Replacements in an antibody Fv designed against bacterial Ribonuclease Y

Target, Ribonuclease Y (possibly a single domain): MKRLTNLENIANSFSGVERSYAISAGREIRIFVHPEKIDDLRAFQLAKEMARKIESELKYPGEIKVNVIRETRAVEYAK

Starting Fv: VH: EVQLQQSGAEVVRSGASVKLSCTASGFSLDVIERHWVKQRPEKGLEWIGWIRPGTRPYYVPKFQGKATMTADTSSNTAYLQLSSLTSEDTAVYYCNAADIGVAFGMVYWGQGTLVTVSA VL: DIVMTQSQKFMSTSVGDRVSITCKASQNVVDFMAWYQQKPGQSPKLMIYSMTNKKTGVPDRFTGSGSGTDFTLTISNMQSEDLADYFCQQILASPFTFGAGTKLELK

The two are predicted to dock like this:
Amino acid sequence: MKRLTNLENIANSFSGVERSYAISAGREIRIFVHPEKIDDLRAFQLAKEMARKIESELKYPGEIKVNVIRETRAVEYAK
Amino acid sequence: EVQLQQSGAEVVRSGASVKLSCTASGFSLDVIERHWVKQRPEKGLEWIGWIRPGTRPYYVPKFQGKATMTADTSSNTAYLQLSSLTSEDTAVYYCNAADIGVAFGMVYWGQGTLVTVSA
Amino acid sequence: DIVMTQSQKFMSTSVGDRVSITCKASQNVVDFMAWYQQKPGQSPKLMIYSMTNKKTGVPDRFTGSGSGTDFTLTISNMQSEDLADYFCQQILASPFTFGAGTKLELK
Repeated sequence: MKRLTNLENIANSFSGVERSYAISAGREIRIFVHPEKIDDLRAFQLAKEMARKIESELKYPGEIKVNVIRETRAVEYAK
Repeated sequence: EVQLQQSGAEVVRSGASVKLSCTASGFSLDVIERHWVKQRPEKGLEWIGWIRPGTRPYYVPKFQGKATMTADTSSNTAYLQLSSLTSEDTAVYYCNAADIGVAFGMVYWGQGTLVTVSA
Repeated sequence: DIVMTQSQKFMSTSVGDRVSITCKASQNVVDFMAWYQQKPGQSPKLMIYSMTNKKTGVPDRFTGSGSGTDFTLTISNMQSEDLADYFCQQILASPFTFGAGTKLELK
């Protein structure tokens, strides 16, 4: 609980982050970014800087996967 | 166009509290977060923190306990409360916001609210 | 916290000059930074966002450049209305810190 919240707080500290979810008992953090603000190159660079911040601020066994996701959805309704 | 309208100047006693407001008009659905900035003439711009939908407000450590941010979505108004005022709190306070369509820049700034703390 | 350093607090200049204002980040902020202009009694005004993009309405004589830690705002052919305070801000991660500012003054 506290570890997952700490991961999500770090991810949410970054500009362009829409939402984040800590999963796999905190061994992965999924970060959804605003696709209009974060292009593919920025997404790669953001993942690097997030990983660096996680490494510097948290203590954890093993490794943590930082997964930055750009998502665009199209929704329509069948009548 | 979005405009950020801040509450008027305040003169308050040392030790008191003050609550500042920042109302968006001409609202754009692309404006999703509010930031607060303190400016004293000799100290430049100090970022205090931000409030976003779905997350807790963030405060720079020196403003934790000093500043409290809240928002009223029905009136599109953000608030900054400053407590236990001292002469160091005398400043102009700005609210600002980014536009989701403008990456990495604070597009919208309120006109600023002067807070003067008297002894 | 990411520190943004503007090493020159004051710059003396003349109308028509090329002026370069610098800002250095204490760590890589990619292009996640902006430049603001502030005149006395006014709110800051966004000039450059994302390191190089001019905000609509900003004169062509303003350009932003740099790399991950070193950023420059350049004013070619400086005009009297450009006399102001200029601030950089990193917008990579909160706290979204500002530089201390650079004031342009006439010689």

The site consists of helix residues such as N12, S13, R42, Q45, L46 and E49, and loop residues such as F14, S15, K37 and I38. Binder residues carry H: or L: for the heavy or light chain and are numbered sequentially along each; unprefixed residues belong to the target. All structures and binding effects here are computed, and none is measured.

At the start, CDR-L3 runs along S13 to S15, while CDR-L1 meets the helix bearing R42, where L:D31 forms a salt bridge. CDR-H3 lies against K37 and I38, and CDR-H2 reaches N12. Each mutant is built on, and compared with, the baseline, meaning the best design so far.

H:I100P/L:V30L replaces a CDR-H3 isoleucine resting on K37 and a CDR-L1 valine resting on Q45. The pair is predicted to strengthen binding and becomes the baseline. H:P100 only grazes E36 and K37, while L:L30 spans Q45 and E49. The longer leucine may cover more of the helix, and proline may stiffen its loop, but their contributions cannot be separated.

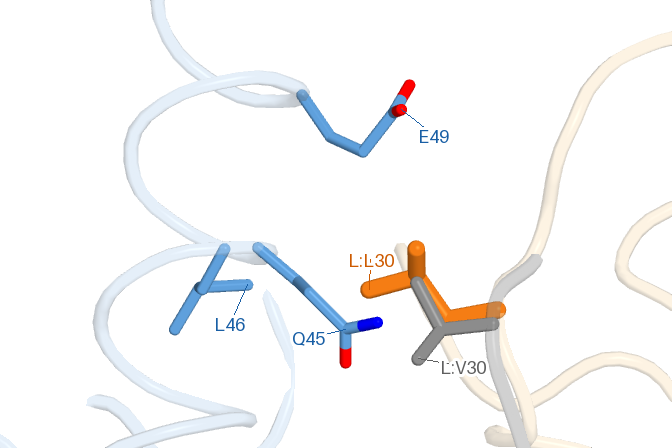
L:V30L beside Q45, L46 and E49, with the old side chain gray, the new one orange and target residues blue. Each close-up shows one of several predicted models, with close polar atoms joined by dashes; some don't hold up in repeat predictions, and the text doesn't count them.

H:A103D/L:A93S changes alanines that lie against K37 and F14, respectively. Predicted binding improves, and both replacements are kept. L:S93 stays on F14, and H:D103 makes only faint contact with K37. H:F104 gains G16 and K37 and L:F32 gains S15, although L:F96 leaves S15 and L:S94 loses a hydrogen bond to S13. An acid near lysine may help, as may the resettled aromatic rings.

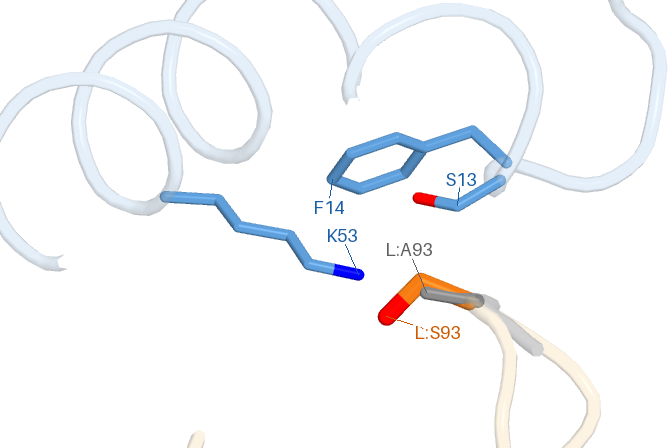
L:A93S with S13, F14 and K53.

H:R52Q/L:S93G alters the arginine that touches N12 and hydrogen-bonds to its backbone, along with the serine on F14. The mutant is expected to grip far more loosely than the baseline. No reliable bound arrangement emerges. Glutamine lacks arginine's reach and charge, and glycine leaves no side chain for F14, so either could be responsible.

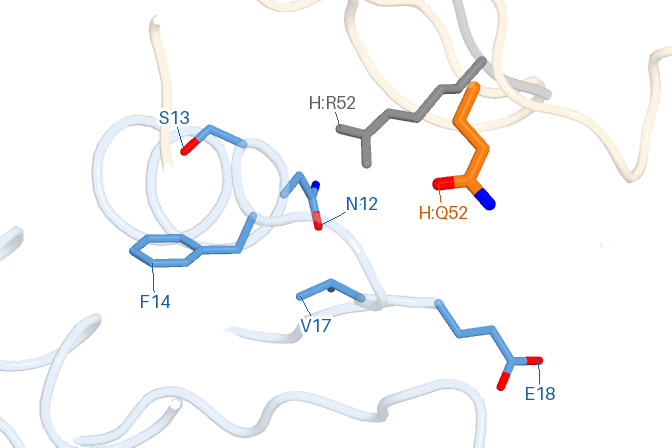
H:R52Q near N12, S13, F14, V17 and E18.

L:S93A/L:S94A takes the hydroxyls from the serine on F14 and from its neighbor, whose backbone bonds to S13 and K53. The computed call is neutral, and the baseline stays. L:A93 still meets F14. L:A94 rests on S13 and keeps that backbone bond, though not the one to K53, and H:R52 adds a bond to the V17 backbone. Neither hydroxyl seems essential.

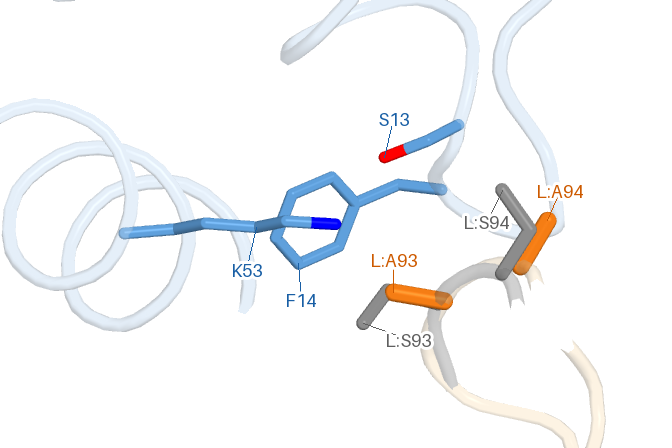
L:S93A and L:S94A with S13, F14 and K53.

L:D31P/L:L92G replaces the salt-bridge partner of R42 and the leucine that lies against F14 and E49 while pairing its backbone with S15. The predicted verdict is strongly unfavorable. The model cannot place this Fv with confidence. Proline offers R42 no charge, and glycine gives up the leucine's nonpolar surface, so two likely anchors go at once.

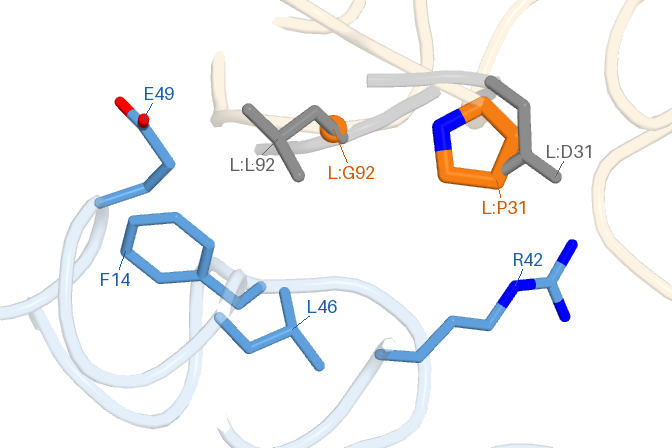
L:D31P and L:L92G overlaid on the baseline pose, with F14, R42, L46 and E49.

H:F104G/L:S94A removes a ring touching S15, G16, K37, I38 and R42, and again trims the serine bonded to S13 and K53. This mutant shows poorer predicted binding. H:G104 makes no lasting contact, whereas L:A94 keeps its backbone bonds and H:R52 again reaches V17. Since L:S94A was tolerated earlier, the missing ring is the likelier cause.

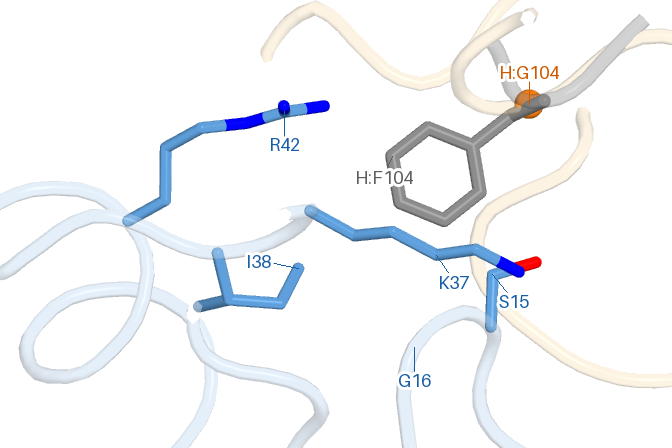
H:F104G with S15, G16, K37, I38 and R42.

H:F104G/L:S93E removes the same ring and puts glutamate in place of the serine on F14. The combination is predicted to weaken binding greatly. It yields no dependable complex. The drop exceeds that of the previous mutant, suggesting that a long, charged side chain fits poorly beside F14, at least without H:F104.

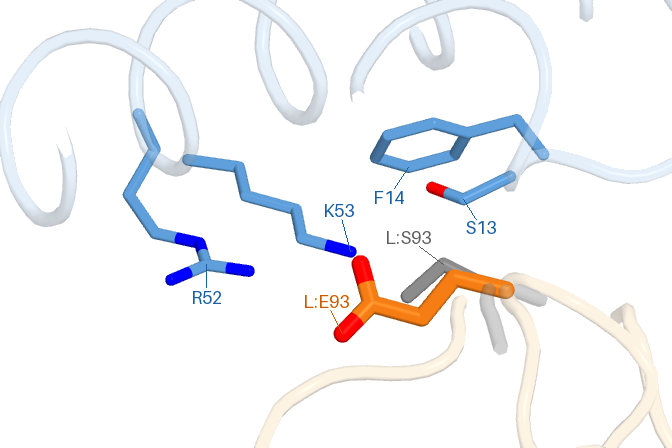
L:S93E near target residues S13, F14, R52 and K53.

H:G101R/L:L92A enlarges a CDR-H3 glycine with no stable target contact and shortens the leucine on F14 and E49. Modelled binding is sharply reduced. The Fv finds no convincing position. Alanine probably cannot fill the leucine's space, though this pair alone cannot exclude an effect of the arginine.

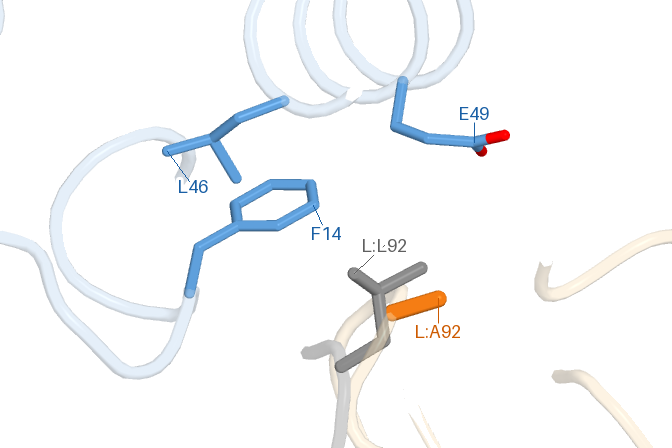
L:L92A with F14, L46 and E49.

H:D99Y/L:L92A combines that same shortening with replacement of an aspartate that brushes K37. The expected grip is much looser than the baseline's. Again the pose is unresolved. The tyrosine may contribute, but the recurring loss points toward the leucine's packing against F14 and E49.

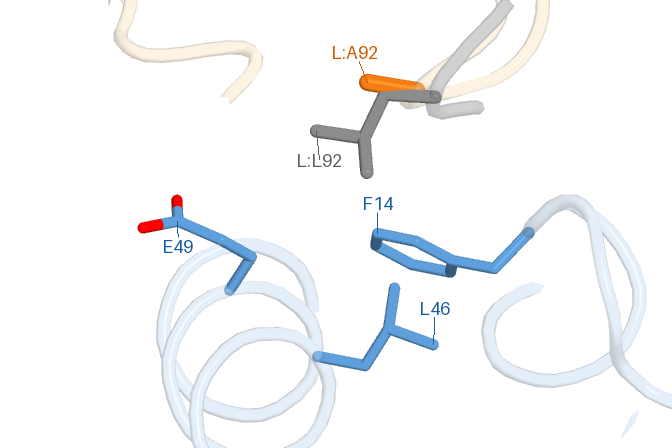
L:L92A overlaid on the baseline pose, with F14, L46 and E49.

H:R56L/H:G101R changes a CDR-H2 arginine that skims T5 and the CDR-H3 glycine that has no steady partner. The computed call is favorable, and this becomes the baseline. H:L56 has no persistent contact, but H:R101 lies against H34 and pairs its backbone with that of K37. H:R52 gains the V17 backbone, while H:F104 gives up S15, G16 and I38. The new hold on the K37 loop plausibly explains the gain, although H:R56L may share in it. The result also makes L:L92A the likelier cause of the earlier loss with H:G101R.

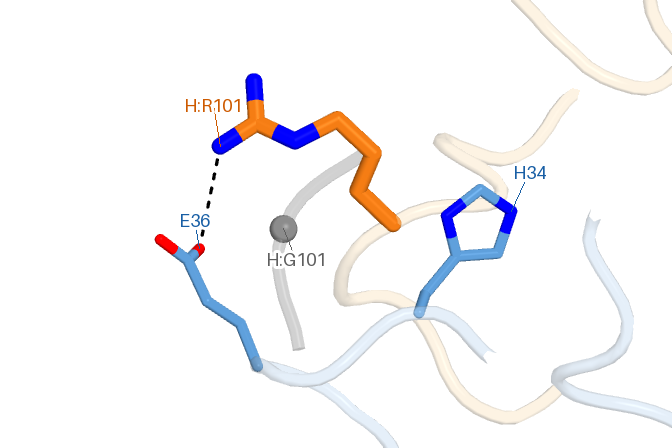
H:G101R with H34 and E36, the previous binder overlaid on the new pose.

H:I32L/H:V102Y alters a CDR-H1 residue with no regular target contact and a valine at the fringe of E36 and K37. The predicted verdict is neutral, so neither is kept. H:L32 remains uninvolved, and H:Y102 settles against E36. A ring on this charged, probably exposed edge seems to add little.

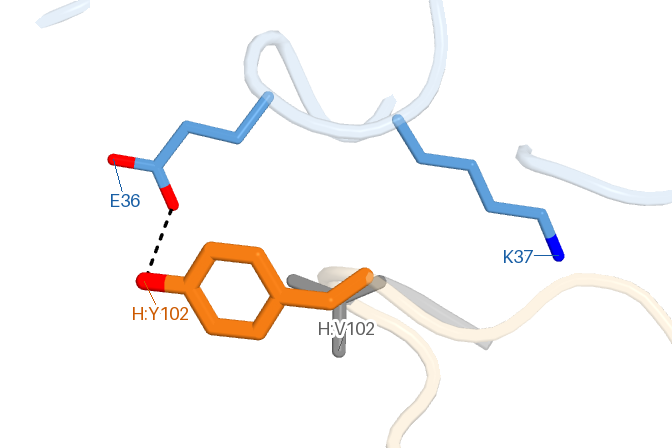
H:V102Y with E36 and K37.

L:S50K/L:S94D replaces a CDR-L2 serine just touching R42 and the serine whose backbone bonds to S13 and K53. This mutant shows far poorer modelled binding. No trustworthy pose results. Lysine could repel R42, and aspartate could disturb a close backbone pairing that tolerates serine or alanine; the two effects are not separated.

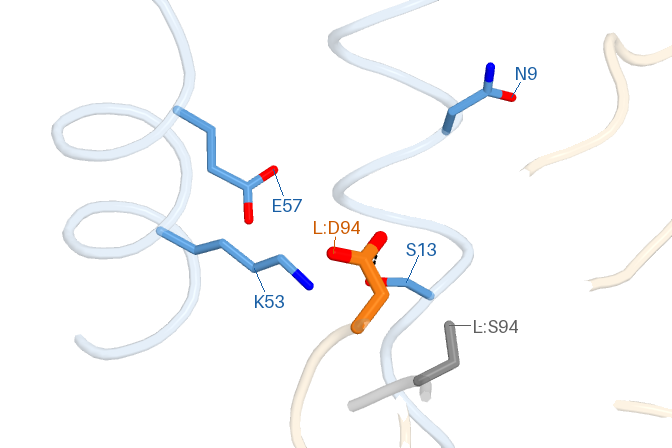
L:S94D near N9, S13, K53 and E57.

H:R52Y/L:F32E changes the arginine bonded to the N12 and V17 backbones and the ring lying against S15, I38, R42 and L46. It is predicted to weaken binding severely. The model settles on no clear complex. Tyrosine cannot reproduce arginine's spread of hydrogen-bond donors, and glutamate would bring charge against nonpolar I38 and L46, likely a poor trade even with R42 nearby.

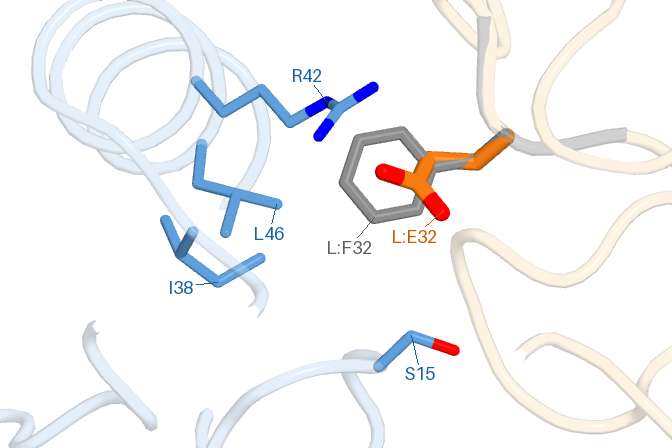
L:F32E overlaid on the baseline pose, with S15, I38, R42 and L46.

H:R52T/H:D103Q replaces that same arginine and the aspartate whose backbone now bonds to K37. Computed binding is greatly reduced. H:T52 loses steady contact, and H:Q103 hydrogen-bonds to R42 instead of K37. H:R101 loses H34 and K37, and L:F32 loses I38, although H:F104 regains S15 and G16. Threonine is probably too short to reach the target backbone, and the new R42 bond does not appear to offset the losses.

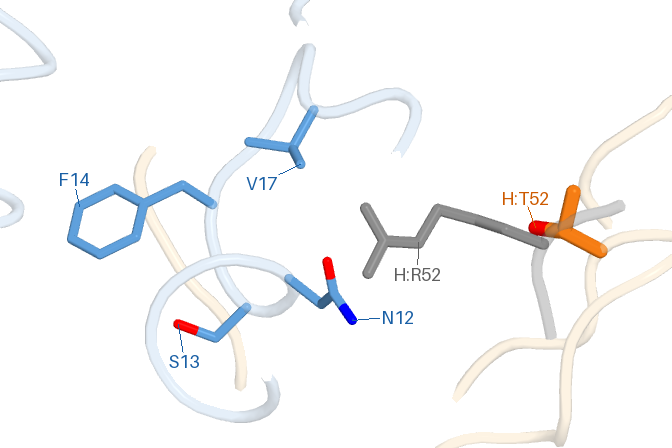
H:R52T near N12, S13, F14 and V17.

L:L30V/L:F32D restores valine at the position spanning Q45 and E49 and replaces the ring on S15, I38, R42 and L46. The Fv is expected to hold on far more loosely. Its placement becomes uncertain. Valine was compatible with the starting pose, so suspicion falls mainly on a second acid in the ring's partly nonpolar seat.

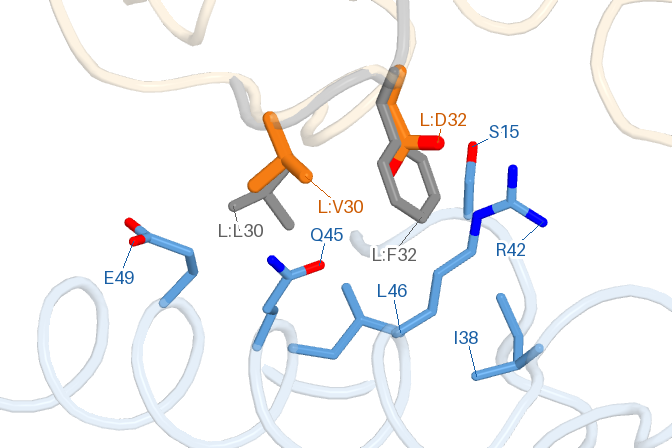
L:L30V and L:F32D overlaid on the baseline pose, with S15, I38, R42, Q45, L46 and E49.

H:R52E/L:L92I reverses the charge of the arginine at N12 and V17 and swaps the leucine on F14 and E49 for its isomer. The computed call is strongly unfavorable. H:E52 makes no sustained contact. L:I92 keeps the leucine's contacts and the S15 bond, and both it and L:L30 gain L46. With that packing preserved, the likelier cause is glutamate, which cannot donate hydrogen bonds to backbone carbonyls as arginine can.

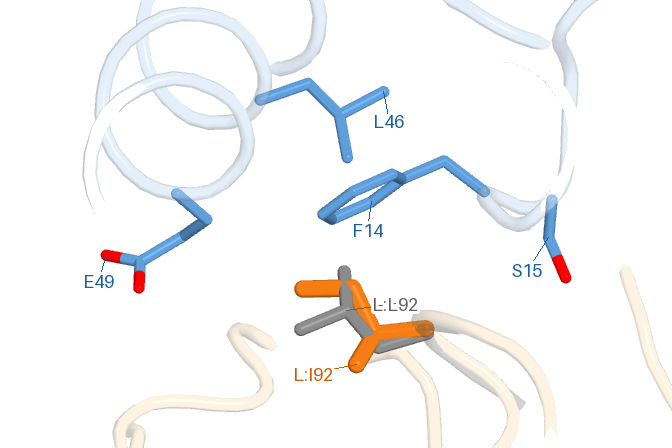
L:L92I with F14, S15, L46 and E49.

The best design overall carries H:R56L/H:I100P/H:G101R/H:A103D/L:V30L/L:A93S. It is predicted to bind far better than the start, with a confidently modelled interface.

Final Fv: VH: EVQLQQSGAEVVRSGASVKLSCTASGFSLDVIERHWVKQRPEKGLEWIGWIRPGTLPYYVPKFQGKATMTADTSSNTAYLQLSSLTSEDTAVYYCNAADPRVDFGMVYWGQGTLVTVSA VL: DIVMTQSQKFMSTSVGDRVSITCKASQNVLDFMAWYQQKPGQSPKLMIYSMTNKKTGVPDRFTGSGSGTDFTLTISNMQSEDLADYFCQQILSSPFTFGAGTKLELK

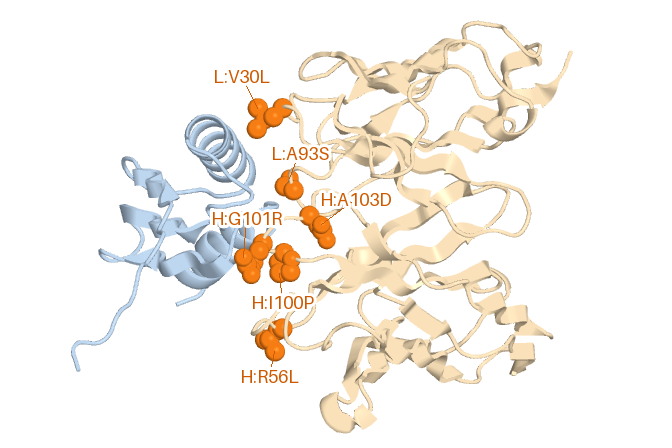
The final complex, with the target pale blue, the binder pale orange and side chains that differ from the start as orange spheres.

For this target, the predictions favor a nonpolar center held by backbone hydrogen bonds. That means a leucine-sized side chain at L:92 against F14 and E49, phenylalanine at L:32 over I38 and L46, and phenylalanine at H:104 against K37 and R42. Small residues at L:93 and L:94, serine or alanine, suit the stretch where CDR-L3 pairs with the S13 and S15 backbone.

Around this center, they favor arginine at H:52 for the N12 and V17 backbones, aspartate at L:31 for R42, leucine at L:30 along Q45 and E49, and H:R101 with H:D103 along the K37 loop. They disfavor replacing H:R52, shrinking L:L92 or H:F104, placing acids at L:32, L:93 or L:94, and putting lysine at L:50 near R42. Every replacement was tested in a pair, so these preferences are inferences, best supported where a result recurs with different partners, as at H:52 and L:92.